# A minibinder for the S1 motif of ribosomal protein bS1

The target was an S1 motif domain of small ribosomal subunit protein bS1 from Rhizobium meliloti.

Target sequence: GQVVEGVVKNITDYGAFVDLGGIDGLLHVTDMAWRRVNHPSEILNIGQQVKVQIIRINQETHRISLGMK

Starting binder: PDYLRTAKLLRKAAKFVKKRGYKKTSKDLKRTAKKLENNPEELDLSDMDTLDEALFLINDYYQAEGKNNKILRILFKHLMPELAKTVKEVERRQ

This is the structural model for those sequences.
């Protein structure tokens, strides 16, 4: 549930990959409030600093699932 | 139907990462694929982690090797949406 800042690395049809300071997070499109937006690039840009919530941490791989709600 | 397609793509991804030295990740992907094929009700948090790892690995290779790798283009285009849906479904069950 922790809120952290990260930088958008790249954007896909189904989410965005975010750099959290050497650790990658995945922001699924379904965890954003944008039902009228068909692609995350309509509200996100590569290099954009965003505030995201940590939903789940994989301690073995050091990868993180993120949300913006 | 969606689970069987996801499992098929996960098995392709497992072969891909095995060739690149990620033997543990390959085994995990095959295990999750088997659950999707046979007993999707048995999916749990470890499978959710496996599905997320596949998303990260496919994205890493896609960014590093570019769009000219035909196998990666297929995995990225078809597997990414199926994995995202499957991760969401597993989260809903938890």
């Amino acid at each position: 549930g922790q809120v952290v800042e990260g930088v958008v690395k790249n954007i896909t049809d189904y989410g965005a990959f975010v750099d959290l300071g050497g650790i990658d997070g995945l922001l699924h499109v379904t965890d954003m409030a944008w039902r009228r937006v068909n692609h995350p690039s309509e509200i996100l840009n590569i290099g954009q600093q965003v505030k995201v919530q940590i939903i789940r941490i994989n301690q073995e791989t050091h990868r993180i699932s993120l949300g913006m709600k | 139907p969606d689970y069987l397609r996801t499992a098929k793509l996960l098995r392709k991804a497992a072969k891909f990462v095995k060739k690149r030295g990620y033997k543990k990740t390959s085994k995990d992907l095959k295990r999750t694929a088997k659950k999707l094929e046979n007993n999707p009700e048995e999916l749990d948090l470890s499978d959710m982690d496996t599905l997320d790892e596949a998303l990260f690995l496919i994205n890493d290779y896609y960014q590093a090797e570019g769009k000219n790798n035909k196998i990666l283009r297929i995995l990225f285009k078809h597997l990414m949406p199926e994995l995202a849906k499957t991760v969401k479904e597993v989260e809903r069950r938890q």

Nothing was measured in a laboratory: both the structures and the effects of mutations came from a prediction model.

## Helix 1 and the contact face of helices 3 and 4

The first variant carried L9K, at a leucine in binder helix 1 that had no steady contact with the target. The calculation was indifferent to it, and the starting design remained the current lead. The lysine likewise found no partner on the target.

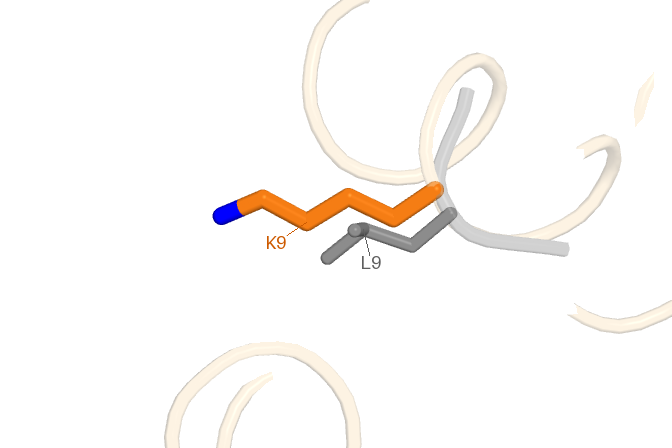
L9K is shown with the old side chain in gray and the new in orange; target residues, blue in close-ups, are too distant to be drawn here. In every panel, a dashed line is a polar contact in that particular model; some don't hold up in repeat predictions, and the text doesn't count them.

D60W and P81I came together. Binder D60, in helix 3, had formed a salt bridge with target R63 beside the like charge of target D24, while P81, in helix 4, had rested on target Y14. The pair was disfavored. The binder could no longer be placed reliably, perhaps because of the lost charge pair, the added bulk or the missing proline.

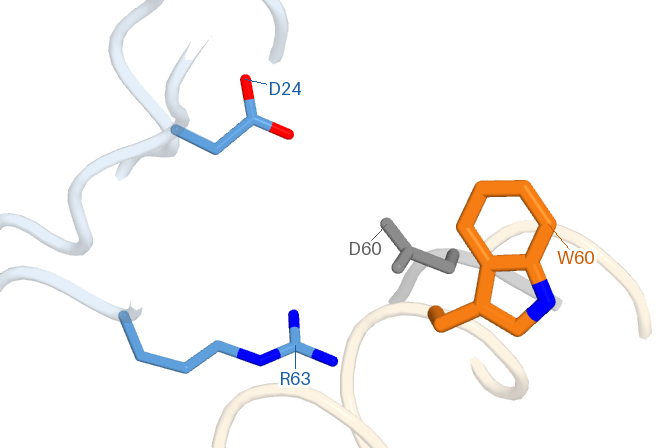
D60W is shown with target D24 and R63.

F56D replaced a helix 3 phenylalanine that lay across target F17, D24, G25, L26 and R63. The calculation disfavored it and found no convincing binding mode. Aspartate probably left this patch of the target's strands uncovered while bringing a negative charge close to target D24.

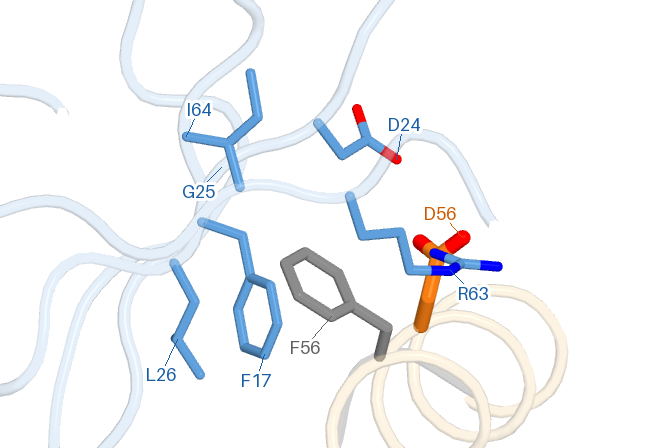
F56D is overlaid on the earlier pose, with target F17, D24, G25, L26, R63 and I64.

D60E lengthened the acid facing target D24 and R63, and F76H changed a helix 4 ring that touched target T12. This variant was neither favored nor disfavored, and it was not kept. Both new residues preserved the old contacts, consistent with their similar charge or shape, although binder L55 lost its packing against target L26.

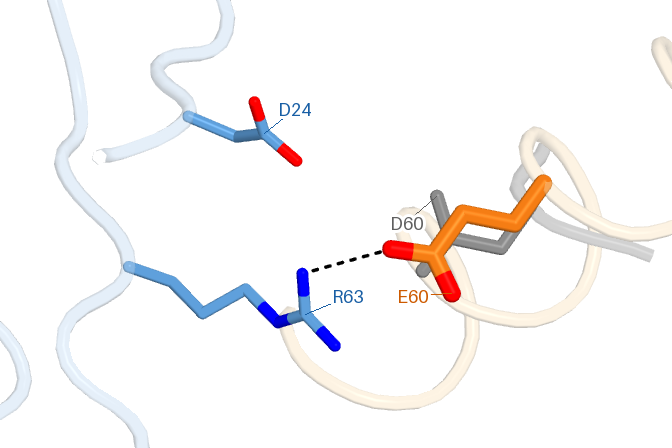
D60E is shown beside target D24 and R63.

D60E appeared again with A54L and M80A. Besides the acid paired with target R63, these altered binder A54, which had no regular target contact, and M80, which leaned from helix 4 onto target F17. The calculation favored the combination, and it became the current lead. Binder E60 kept the salt bridge, L54 stayed off the target, and A80, L55 and A84 all gained packing against target Y14. Trimming the methionine may have let both helices settle around that tyrosine, but no mutation was tested alone.

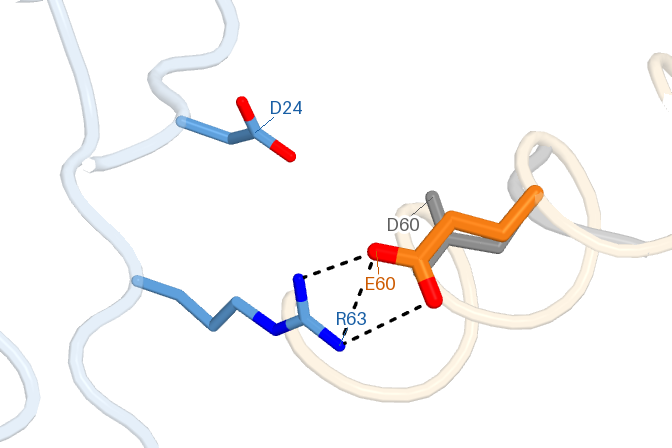
D60E, one of this variant's three mutations, is shown with target D24 and R63.

## Around target Y14, F17 and N10

Q63L and A84V changed a helix 3 glutamine lying against target N10 and a helix 4 alanine lying against target Y14. The calculation showed no preference, so the current lead stood. Binder V84 reached target Y14, H28 and T30, and Y14 gained a backbone hydrogen bond with binder L55 and packing from F76. However, binder L63 only grazed target N10 and binder K88 left target H28, so gains and losses may have cancelled.

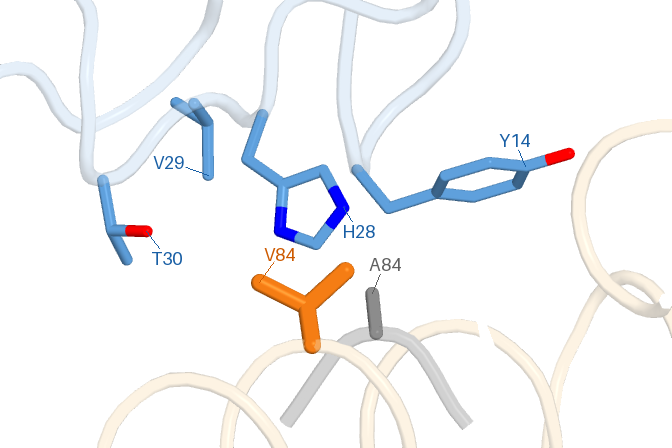
A84V is shown with target Y14, H28, V29 and T30.

F56Y added a hydroxyl to the ring covering target F17, D24, G25, L26 and R63. It was disfavored by the calculation. The tyrosine kept that packing and even formed hydrogen bonds to the target backbone at D24, L26 and I64, while binder K77 paired with target D13. Yet binder E53 and Q63 lost their packing on target R63 and N10, respectively. Accommodating the hydroxyl may have disturbed helix 3 more than the new bonds repaid.

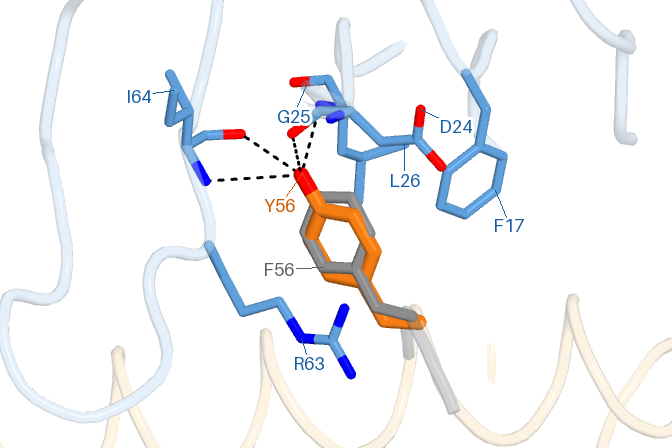
F56Y is shown among target F17, D24, G25, L26, R63 and I64.

N59V removed a helix 3 amide that hydrogen-bonded to target N10 and rested on target F17. The calculation strongly disfavored this mutation, and the binder's placement became uncertain. A valine side chain cannot hydrogen-bond, and its branched shape suits helices poorly; either could have contributed.

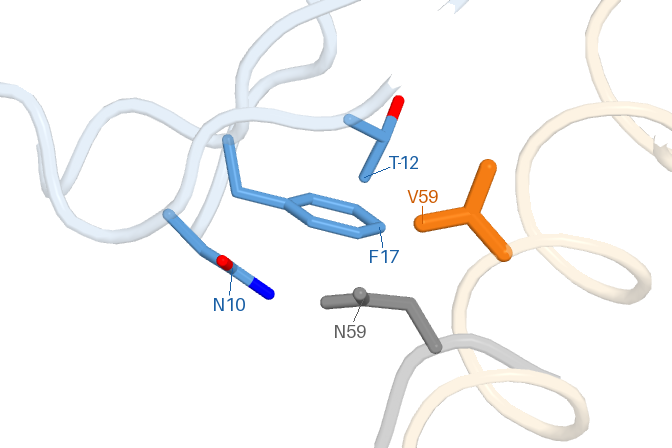
N59V is shown with target N10, T12 and F17.

## Target R56, R63 and the neighboring nonpolar patch

D52E extended a helix 3 acid that formed a salt bridge with target R56. Favored by the calculation, it was carried into the current lead. The glutamate retained the bridge and added a hydrogen bond to target H28, suggesting that one extra methylene brought both partners within reach.

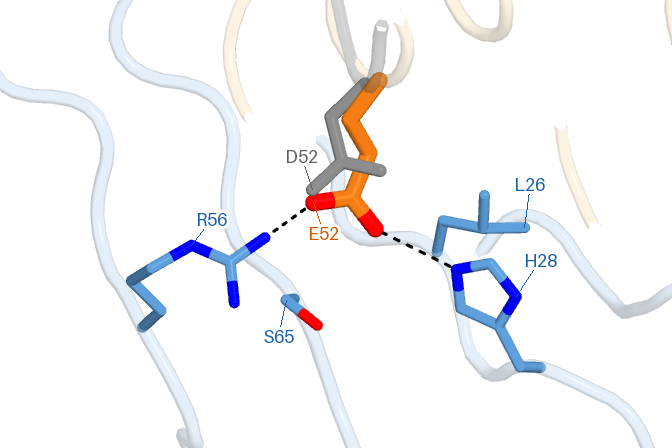
D52E is shown with target L26, H28, R56 and S65.

E53N and E60A neutralized the binder acids paired with target R63; the first had also packed against target T61 and R63. This variant was disfavored. Binder N53 still touched T61 and hydrogen-bonded to R63, but A60 had no lasting contact. A new hydrogen bond from binder D49 to target N58 apparently could not make up for the lost charge pairing.

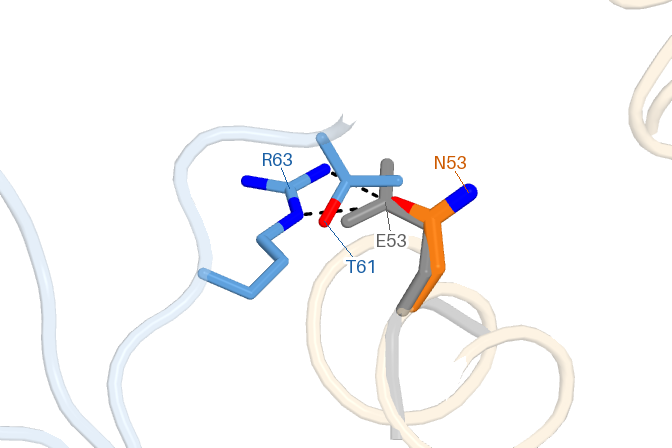
E53N is shown beside target T61 and R63.

N59V was then combined with A80K and P81W. Binder N59 had engaged target N10 and F17, while A80 sat against target Y14 and P81 just brushed it. The calculation disfavored the trio by a wide margin and gave no dependable arrangement of the complex. N59V had done the same alone, so the result said little about the two larger side chains.

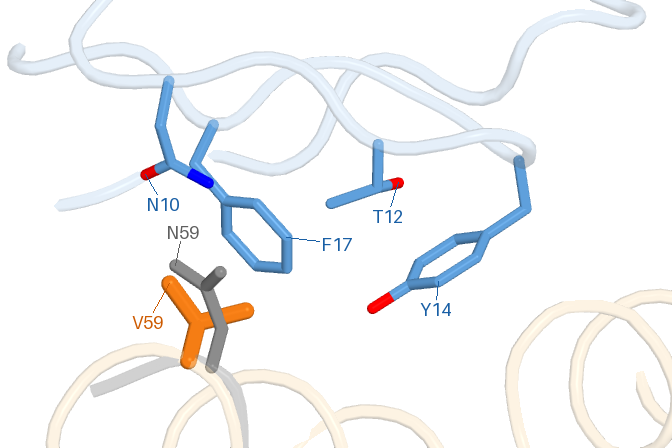
N59V is overlaid on the earlier pose, with target N10, T12, Y14 and F17.

L55M exchanged a helix 3 leucine that touched both target Y14 and L26. The mutation was heavily disfavored. Methionine kept only Y14, and the binder shifted: helix 4 gained contacts with target D13 and Y14, while binder M48 and Q63 came away from target R56 and N10. Leucine's branched shape, beyond its hydrophobicity, seemed to help seat the helix.

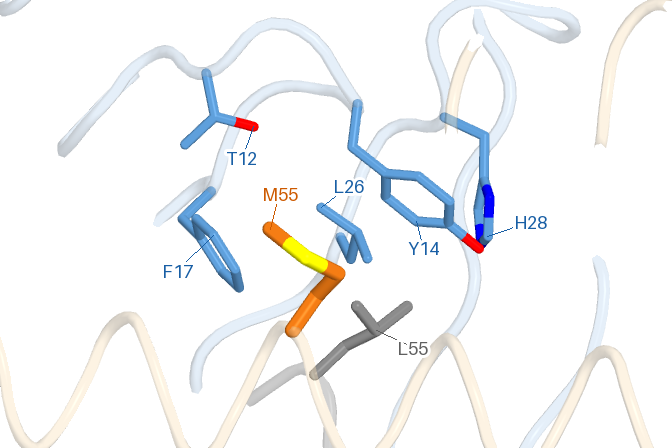
L55M is shown with target T12, Y14, F17, L26 and H28.

L55A and E60D shortened both that leucine and the binder acid bridging to target R63. The calculation strongly disfavored the pair, leaving the binding mode unresolved. Alanine was probably too small to span target Y14 and L26, in keeping with the sensitivity to methionine, although the shorter acid may have shared the cost.

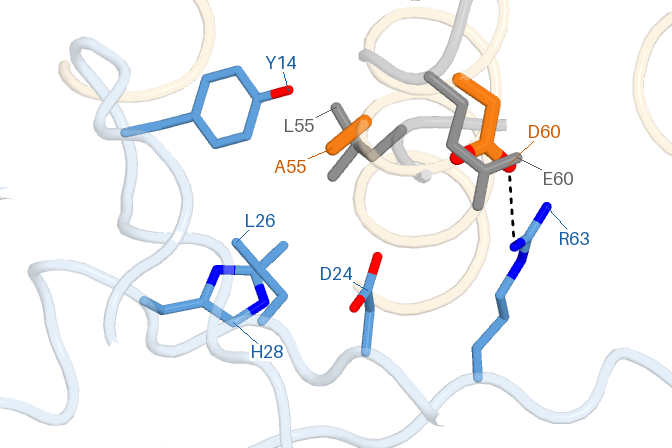
L55A and E60D are shown with target Y14, D24, L26, H28 and R63.

## Helix 4 and the flanks of helix 3

L75F and T86I altered two helix 4 residues that made no consistent contact with the target. The variant came out about level with the current lead and was set aside. Neither new side chain engaged the target, so the added hydrophobic surface apparently went unused.

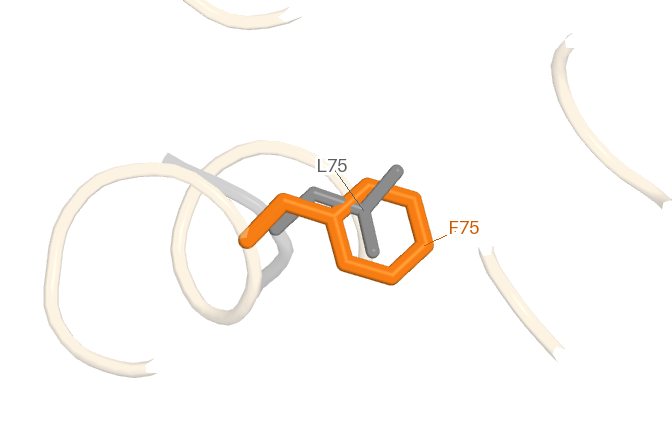
L75F is shown with no target residue near enough to draw.

E52N and Q63H replaced the binder glutamate linking target H28 and R56 and the glutamine next to target N10. The calculation disfavored them. Binder N52 kept the hydrogen bond to H28 but lacked the salt bridge, and H63 scarcely reached N10. Binder M48 and V87 also lost packing. The missing charge was a plausible cause, though the two mutations were not separated.

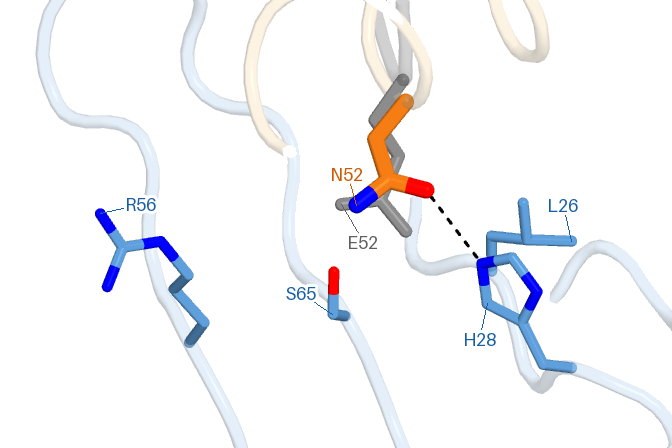
E52N is shown with target L26, H28, R56 and S65.

L9K, away from the interface, was paired with F76N, which removed the binder ring resting on target T12. The calculation favored this variant, making it the current lead. Neither new residue held a steady target contact, and binder M48 loosened from target R56, so the contacts did not explain the gain. The neutral result for L9K alone pointed toward F76N, but it came from an earlier background.

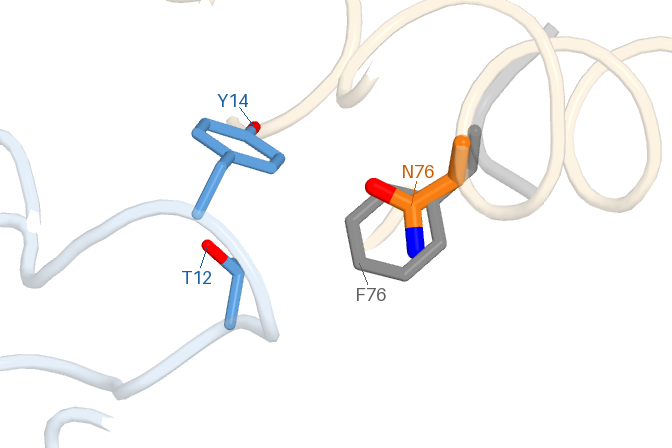
F76N is shown near target T12 and Y14.

T6V changed a helix 1 residue with no regular target partner, and A80M restored methionine where binder A80 met target Y14. Together they were disfavored. M80 still touched Y14 and binder M48 regained target R56, but the hydrogen bond from binder E52 to target H28 and the salt bridge from binder E91 to R56 disappeared. Bulk at position 80 may have hindered close approach, as the variant containing M80A had suggested, though an effect of T6V could not be excluded.

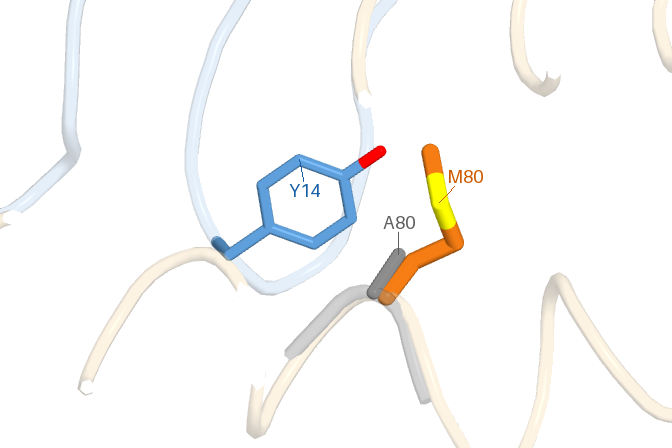
A80M is shown beside target Y14.

M48D placed an acid in helix 3 where methionine made only glancing contact with target R56. It was strongly disfavored by the calculation, and no reliable placement of the binder emerged. So slight a contact did not account for so large an effect; crowding another negative charge beside binder D49 and E52 was one possibility.

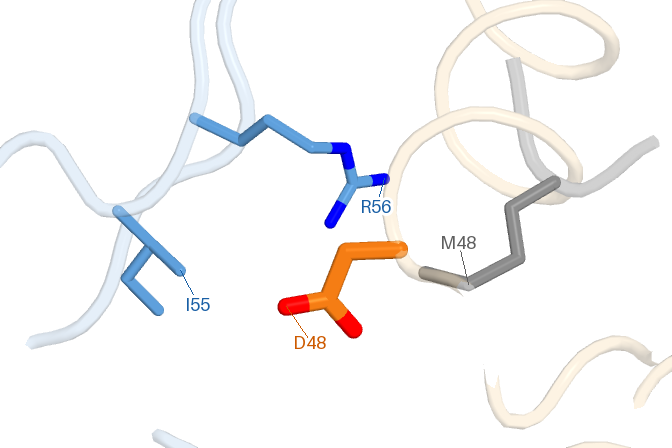
M48D is overlaid on the earlier pose, with target I55 and R56.

## The interface as a whole

The best design overall carried L9K, D52E, A54L, D60E, F76N and M80A. The calculation strongly favored it over the start, and its interface was predicted with confidence.

Final binder: PDYLRTAKKLRKAAKFVKKRGYKKTSKDLKRTAKKLENNPEELDLSDMDTLEELLFLINEYYQAEGKNNKILRILNKHLAPELAKTVKEVERRQ

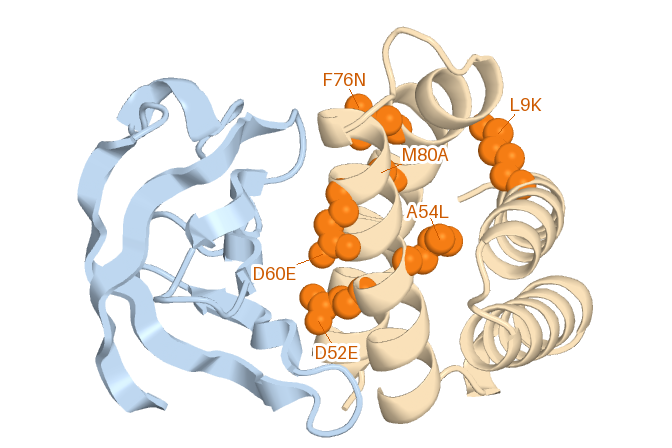
The final complex is shown with the target in pale blue, the binder in pale orange and the side chains that differ from the start as orange spheres.

The predictions favored a helix laid across the target's strands, with three closely fitted residues at its center. Binder F56 covered the patch around target F17 and L26, binder L55 spanned target Y14 and L26, and binder N59 offered an amide to target N10.

Around that center, they favored acids facing the target's arginines. Glutamate at binder position 52 reached both target R56 and H28, while glutamates at 53 and 60 paired with target R63, although glutamate was never shown to surpass aspartate at 60. On helix 4, the preferred combinations had a small residue at 80 against target Y14 and needed no aromatic ring at 76.

The predictions argued against aspartate or tyrosine at binder position 56, methionine or alanine at 55, valine at 59 and aspartate at 48. They also disfavored combinations that neutralized the acids at 52, 53 or 60 or enlarged residue 80. Added contacts did not by themselves improve predicted binding: the one mutation favored on its own gained a partner while keeping the one it already had.